# Fitting a minibinder to ribonuclease P protein component 1

How can a helical binder cover exposed hydrocarbon side chains while accommodating the hydroxyls and charges beside them? That is the problem at this site, formed by strands and loops of ribonuclease P protein component 1 from Thermoproteota. All structures and binding effects here are model predictions, not experimental findings.

Target sequence: MERNRHNILFHELIGLDVTILSHSDPHLIGVSGRIVDETMNTLRILLNNGRILTVFKRYGLFETTLPGNTKMVIDGSQILGRPEDRLKRLKSSKI

Starting binder: SERRERAKVMREVARRLAERYGDEEVRARIHRKVALKLLEVSMEEVRKNPAALAERLEREALAQ

Backbone model:
Amino acid sequence: MERNRHNILFHELIGLDVTILSHSDPHLIGVSGRIVDETMNTLRILLNNGRILTVFKRYGLFETTLPGNTKMVIDGSQILGRPEDRLKRLKSSKI
Amino acid sequence: SERRERAKVMREVARRLAERYGDEEVRARIHRKVALKLLEVSMEEVRKNPAALAERLEREALAQ
Repeated sequence: MERNRHNILFHELIGLDVTILSHSDPHLIGVSGRIVDETMNTLRILLNNGRILTVFKRYGLFETTLPGNTKMVIDGSQILGRPEDRLKRLKSSKI
Repeated sequence: SERRERAKVMREVARRLAERYGDEEVRARIHRKVALKLLEVSMEEVRKNPAALAERLEREALAQ
């Protein structure tokens, strides 16, 4: 399923290109790369130079570009947990 | 690039917050508000005086 603004918060995030707009670790500010792995609390981001950074979700504000050249801002606190767990929370709230 | 120019503003804000707040969550919350405000600022204004912009956006983020 294509990632869009309606499903991004519970979709698997691997493959997204992101820029870190804000983070508690100032060395991460402005860093761009592709998400290559995700845990409950972290993202692993592959940089253009081949390095992989482990970035805490909770403290970050991330920008990604969706299909159609639409930019979206993701609050890291909204994507805590793994995709399957986020999806379960959404399904349980539908009645 | 626009990303690098915005990042310079945001790193200045982070430096300023580190001087005033010891609590990482407090700094992160304020810095995040500044980042959202910065997205609405034209690149002309970002380029004109980044340090003054950092100070202004921090002040606005701290306002009630």

Each variant is made from, and compared with, the best design so far, the incumbent. Residues belong to the binder unless identified as the target's.

## 1. Ala7Arg and Leu36Arg

Ala7 in helix 1 grazes target Ile29 and Gly30; Leu36 in helix 2 rests on target Leu61. If both become arginine, do we lose affinity?

Yes, predicted affinity falls. The arginines meet target Ile29 and Leu61 respectively, and Ala28 gains contact with target Tyr59, but Arg11 loses its hydrogen bond to the target's Ile29 backbone. Neither replacement can be blamed alone.

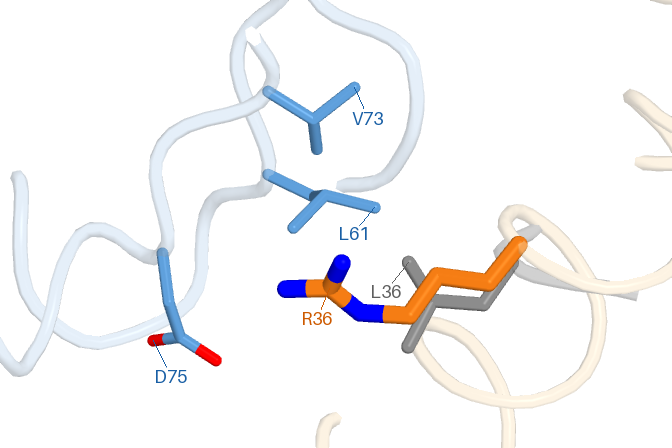
Leu36Arg beside target Leu61, Val73 and Asp75, with the old side chain gray, the new orange and target residues blue. Throughout, dashed lines are the polar contacts of just the one model drawn; some don't hold up in repeat predictions, and the text doesn't count them.

## 2. His31Trp

His31 in helix 2 hydrogen-bonds to target Ser22 and lies against target Ile29. Might His31Trp be expected to bind more poorly?

Yes, far poorer binding is expected. No reliable binding arrangement emerges; the larger indole probably cannot reproduce histidine's fit and hydrogen bond.

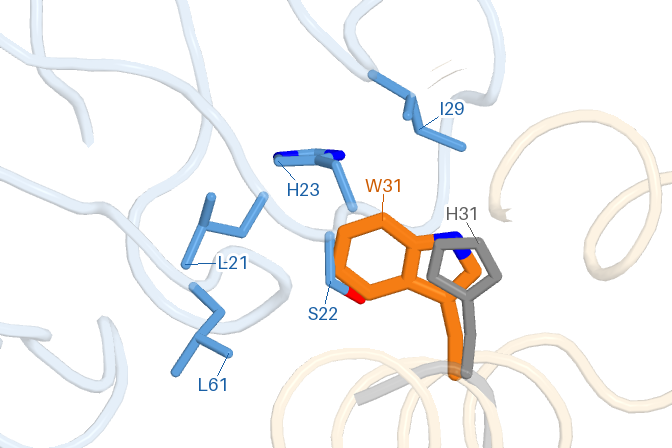
His31Trp, laid onto the earlier design's pose, with target Leu21, Ser22, His23, Ile29 and Leu61.

## 3. Ala35Leu

Ala35 in helix 2 brushes target Leu21, Ser22 and Leu61. Is Ala35Leu affinity-enhancing, affinity-reducing or neutral?

It is predicted to be strongly affinity-reducing. The binder cannot be placed with confidence, suggesting too little room for leucine.

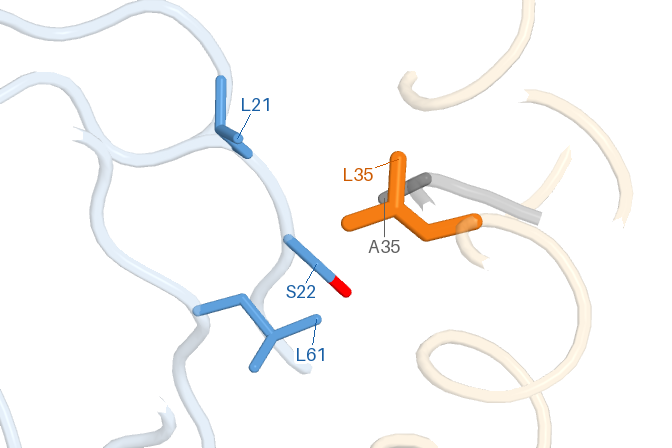
Ala35Leu with target Leu21, Ser22 and Leu61.

## 4. Arg11His

Arg11 in helix 1 leans on target Ile29 and hydrogen-bonds to its backbone. How does Arg11His alter recognition?

Modelled recognition improves, and this variant becomes the incumbent. Histidine keeps both interactions, so the contacts do not explain the gain.

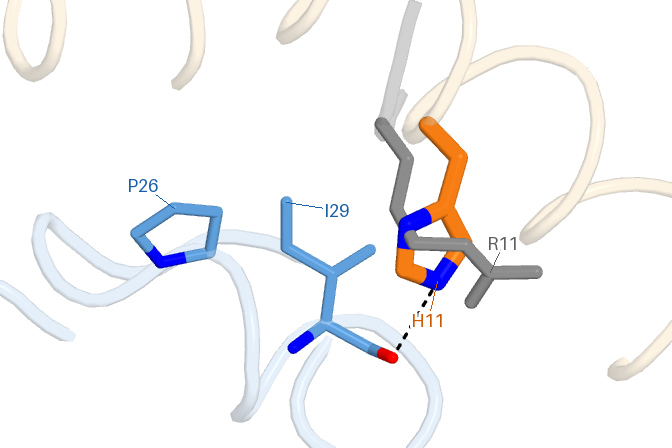
Arg11His with target Pro26 and Ile29.

## 5. Ala7Lys and His31Ile

Ala7 skims target Ile29 and Gly30, while His31 engages target Ser22 and Ile29. How would you describe the impact of Ala7Lys with His31Ile?

Strongly negative, the prediction says, with no dependable pose. Isoleucine's side chain cannot hydrogen-bond to target Ser22, a plausible cause, although lysine may contribute.

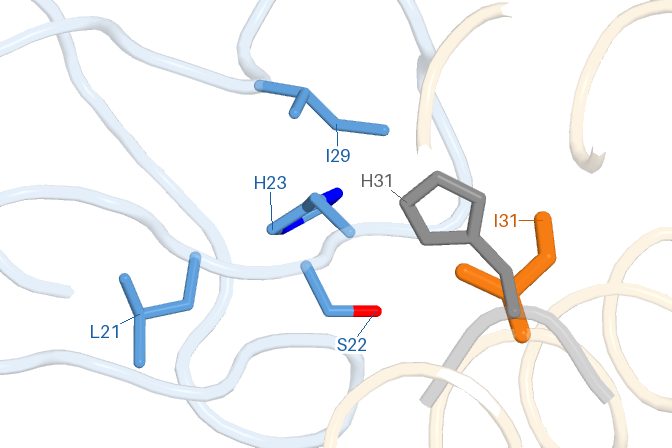
His31Ile with target Leu21, Ser22, His23 and Ile29.

## 6. Leu39Ala

Leu39 in helix 2 covers target Leu21 and Val73. Would Leu39Ala bind better or worse than the incumbent?

Far worse, as computed. Alanine makes no lasting target contact; its methyl group is probably too short to reach this hydrophobic patch.

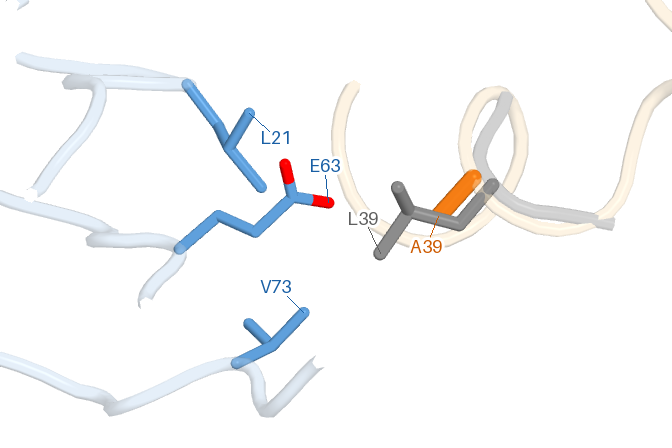
Leu39Ala with target Leu21, Glu63 and Val73.

## 7. Leu39Phe

If we instead make Leu39Phe, enlarging the side chain over target Leu21 and Val73, do we lose affinity?

Yes, predicted affinity falls sharply. The ring keeps target Val73 but trades target Leu21 for Glu63, suggesting that it fits the patch badly and is displaced toward a charged neighbour.

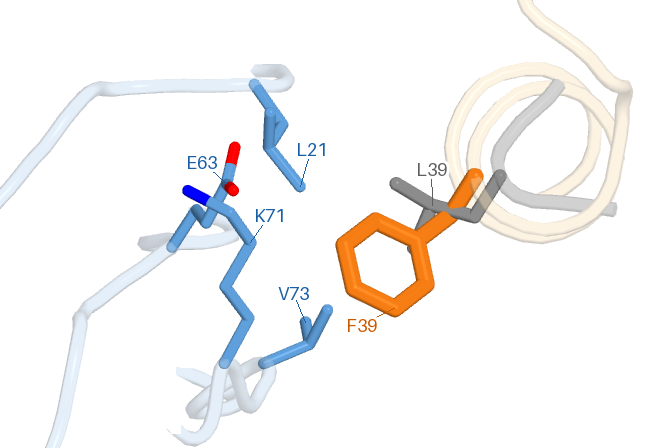
Leu39Phe with target Leu21, Glu63, Lys71 and Val73.

## 8. Glu25Phe

Glu25 in helix 2 has no consistent target partner. Might Glu25Phe be expected to bind more poorly?

No, similar binding is expected, and the incumbent stays. Phenylalanine reaches target Tyr59, but this aromatic contact apparently adds little.

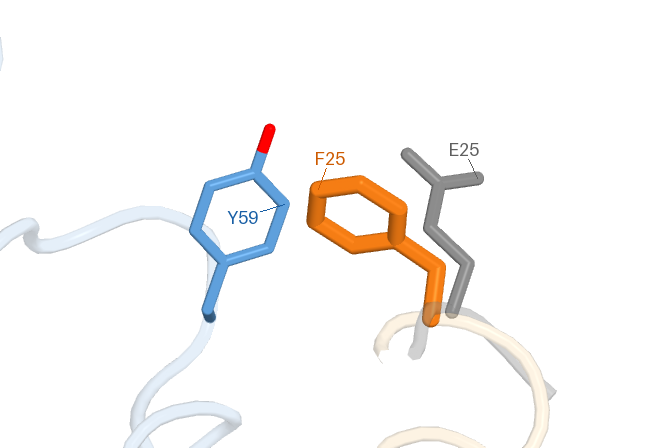
Glu25Phe with target Tyr59.

## 9. Ala35Val

In the incumbent, Ala35 sits against target Leu21. Does Ala35Val enhance affinity, reduce it or leave it unchanged?

It greatly reduces predicted affinity and leaves the pose uncertain. Together with the leucine result, this suggests that even modest extra bulk obstructs the helix's approach.

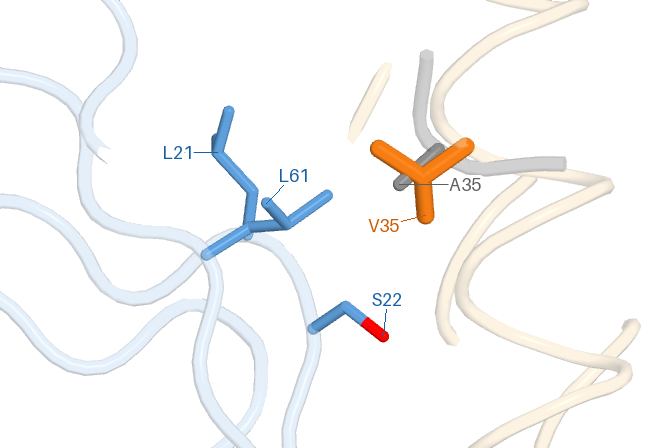
Ala35Val with target Leu21, Ser22 and Leu61.

## 10. Glu24Gln

Glu24 in helix 2 touches target Ser24, in a loop. How does Glu24Gln alter recognition?

Modelled recognition worsens. Glutamine keeps the contact and adds a hydrogen bond to that serine's backbone, so the contacts leave the decline unexplained. Losing the negative charge may matter.

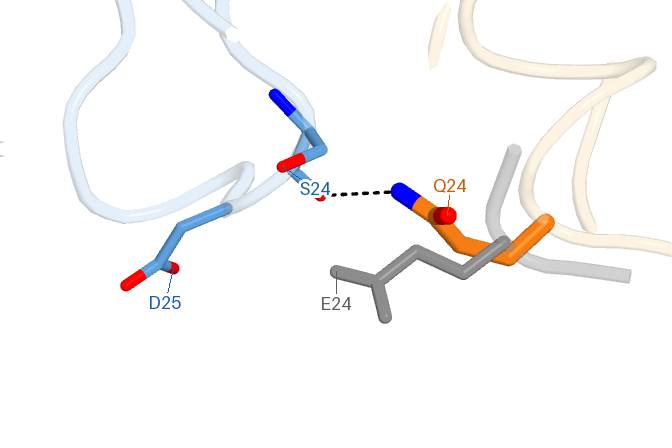
Glu24Gln with target Ser24 and Asp25.

## 11. Arg3Pro and Lys37Leu

Arg3, early in helix 1, touches and hydrogen-bonds to target Thr19; Lys37 in helix 2 has no stable target contact. What impact do Arg3Pro and Lys37Leu have together?

A positive one is predicted, and both are carried forward. Pro3 nestles against target Thr19 and Glu63, while Leu37 remains unengaged. Arg6 gains a salt bridge to target Glu63, Met10 meets target Leu21, and Leu39's backbone hydrogen-bonds to target Lys71.

Meanwhile, Glu24 leaves target Ser24, and Arg32 loses a backbone hydrogen bond to target Ser22. Proline, often tolerated in a helix's first turn, may reseat the binder, but its contribution is not isolated here.

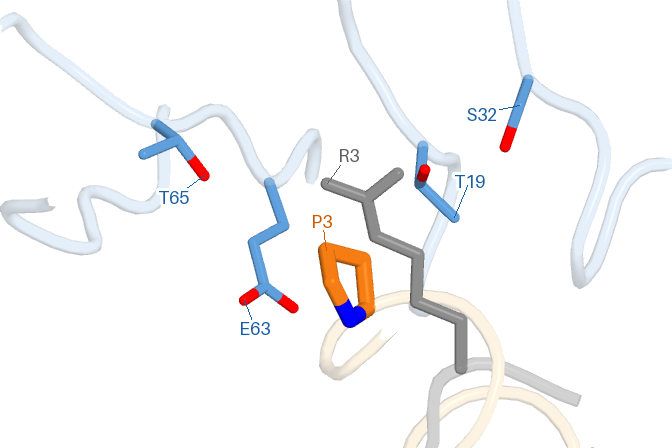
Arg3Pro with target Thr19, Ser32, Glu63 and Thr65.

## 12. Ala7Phe and Ala35Leu

Ala7 lightly touches target Leu21, Ile29 and Gly30; Ala35 abuts target Leu21. Would Ala7Phe with Ala35Leu bind better or worse than the incumbent?

Far worse binding is predicted, with no trustworthy pose. Ala35Leu was already damaging alone, so phenylalanine's effect remains unknown.

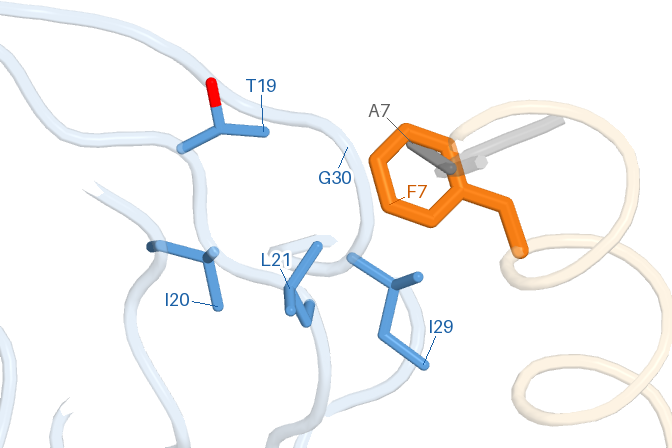
Ala7Phe with target Thr19, Ile20, Leu21, Ile29 and Gly30.

## 13. Pro3Asn

Pro3 lies against target Thr19 and Glu63. If we make Pro3Asn, do we lose affinity?

Yes, computed affinity falls. Asparagine hydrogen-bonds to target Thr19, but the recently gained interactions of Arg6, Met10 and the Leu39 backbone disappear. This supports the inference that proline helps position other residues.

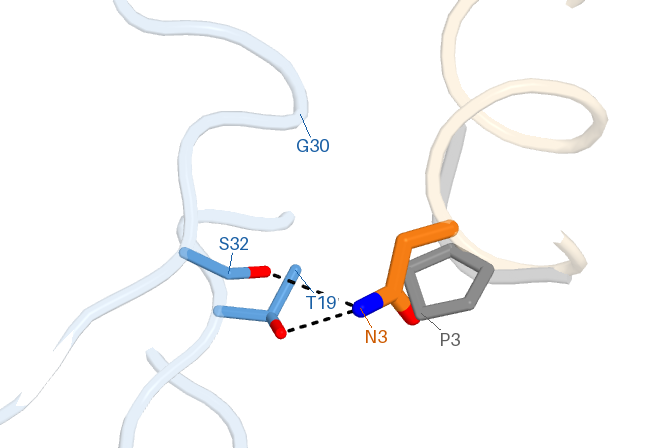
Pro3Asn, with the old binder laid onto the new pose, beside target Thr19, Gly30 and Ser32.

## 14. Arg6Glu and Glu24Gln

Arg6 in helix 1 pairs with target Glu63, close to the positive target Lys71; Glu24 now lacks a steady partner. Might Arg6Glu with Glu24Gln bind more poorly?

Yes, much poorer binding is expected, and placement becomes uncertain. Glu6 probably repels target Glu63, but Glu24Gln was unfavorable earlier and may share responsibility.

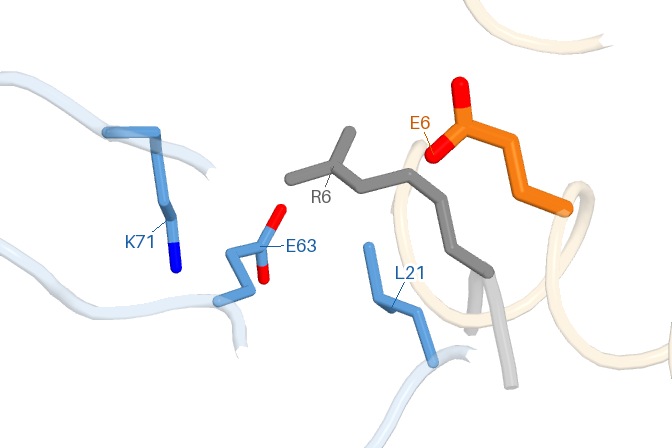
Arg6Glu with target Leu21, Glu63 and Lys71.

## 15. His11Arg

His11 contacts target Ile29 and hydrogen-bonds to its backbone. Is the reversal His11Arg affinity-enhancing, affinity-reducing or neutral?

It is predicted to enhance affinity and becomes the incumbent. Arginine touches target Ile29 without the hydrogen bond, and Ala35 loses its packing against target Leu21. These changes do not explain the gain; the preference here apparently depends on the rest of the binder.

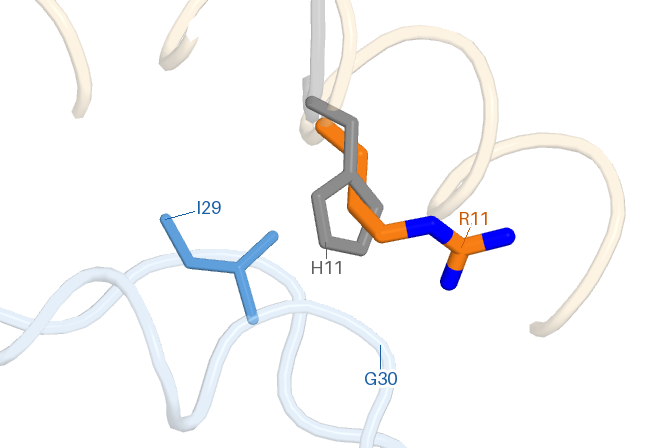
His11Arg with target Ile29 and Gly30.

## 16. Leu39Val

Leu39 covers target Leu21 and Val73, and its backbone hydrogen-bonds to target Lys71. How does Leu39Val alter recognition?

Modelled recognition is about the same, so leucine stays. Valine loses target Leu21 but keeps the other interactions. In this background, a medium-sized aliphatic side chain seems sufficient.

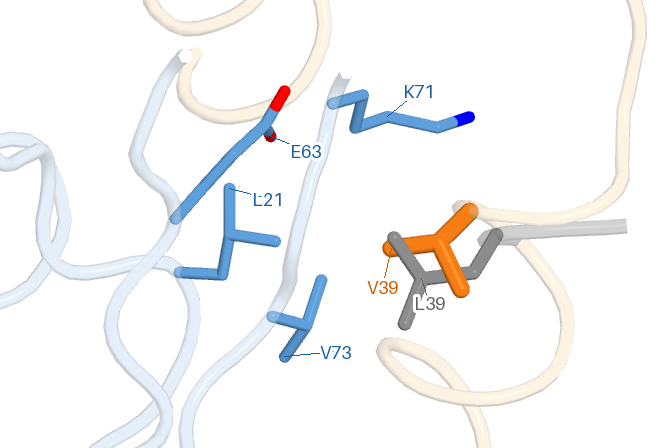
Leu39Val with target Leu21, Glu63, Lys71 and Val73.

## 17. Arg11Glu

Arg11 rests on target Ile29. How would you describe the impact of Arg11Glu on binding?

Most likely negligible, by prediction, so arginine stays. Glutamate also lies against target Ile29, suggesting that this contact needs no particular charge.

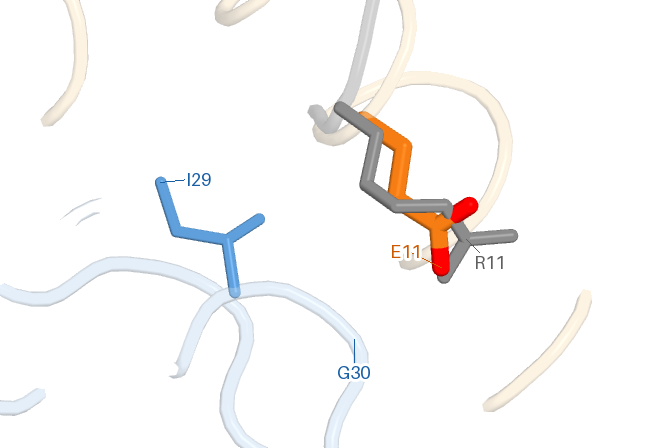
Arg11Glu with target Ile29 and Gly30.

## What this target wants from a binder

The best design is variant 15, which carries Arg3Pro and Lys37Leu and is predicted to bind far better than the start.

Final binder: SEPRERAKVMREVARRLAERYGDEEVRARIHRKVALLLLEVSMEEVRKNPAALAERLEREALAQ

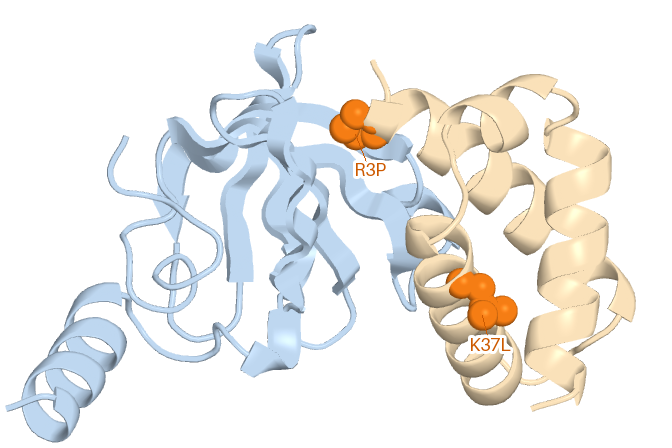
The final complex, with the target pale blue, the binder pale orange and side chains that differ from the start as orange spheres.

On helix 1, the predictions favor proline at position 3, against target Thr19 and Glu63, and probably a positive residue at 6 to pair with that glutamate. Met10 covers target Leu21, and Arg4 hydrogen-bonds to target Ser32, though neither is varied. Position 11 reaches target Ile29 with several kinds of side chain.

On helix 2, they favor histidine at 31 for target Ser22 and Ile29, a small alanine at 35, and leucine or valine at 39 over target Val73. Arg32 and Leu36 lie against target Leu61, with Arg32 also pairing with target Asp75, although neither is tested alone.

The predictions disfavor added bulk at 31 or 35, alanine or phenylalanine at 39, glutamine at 24 and probably charge reversal at 6. An extra hydrogen bond or aromatic contact does not by itself ensure better predicted binding.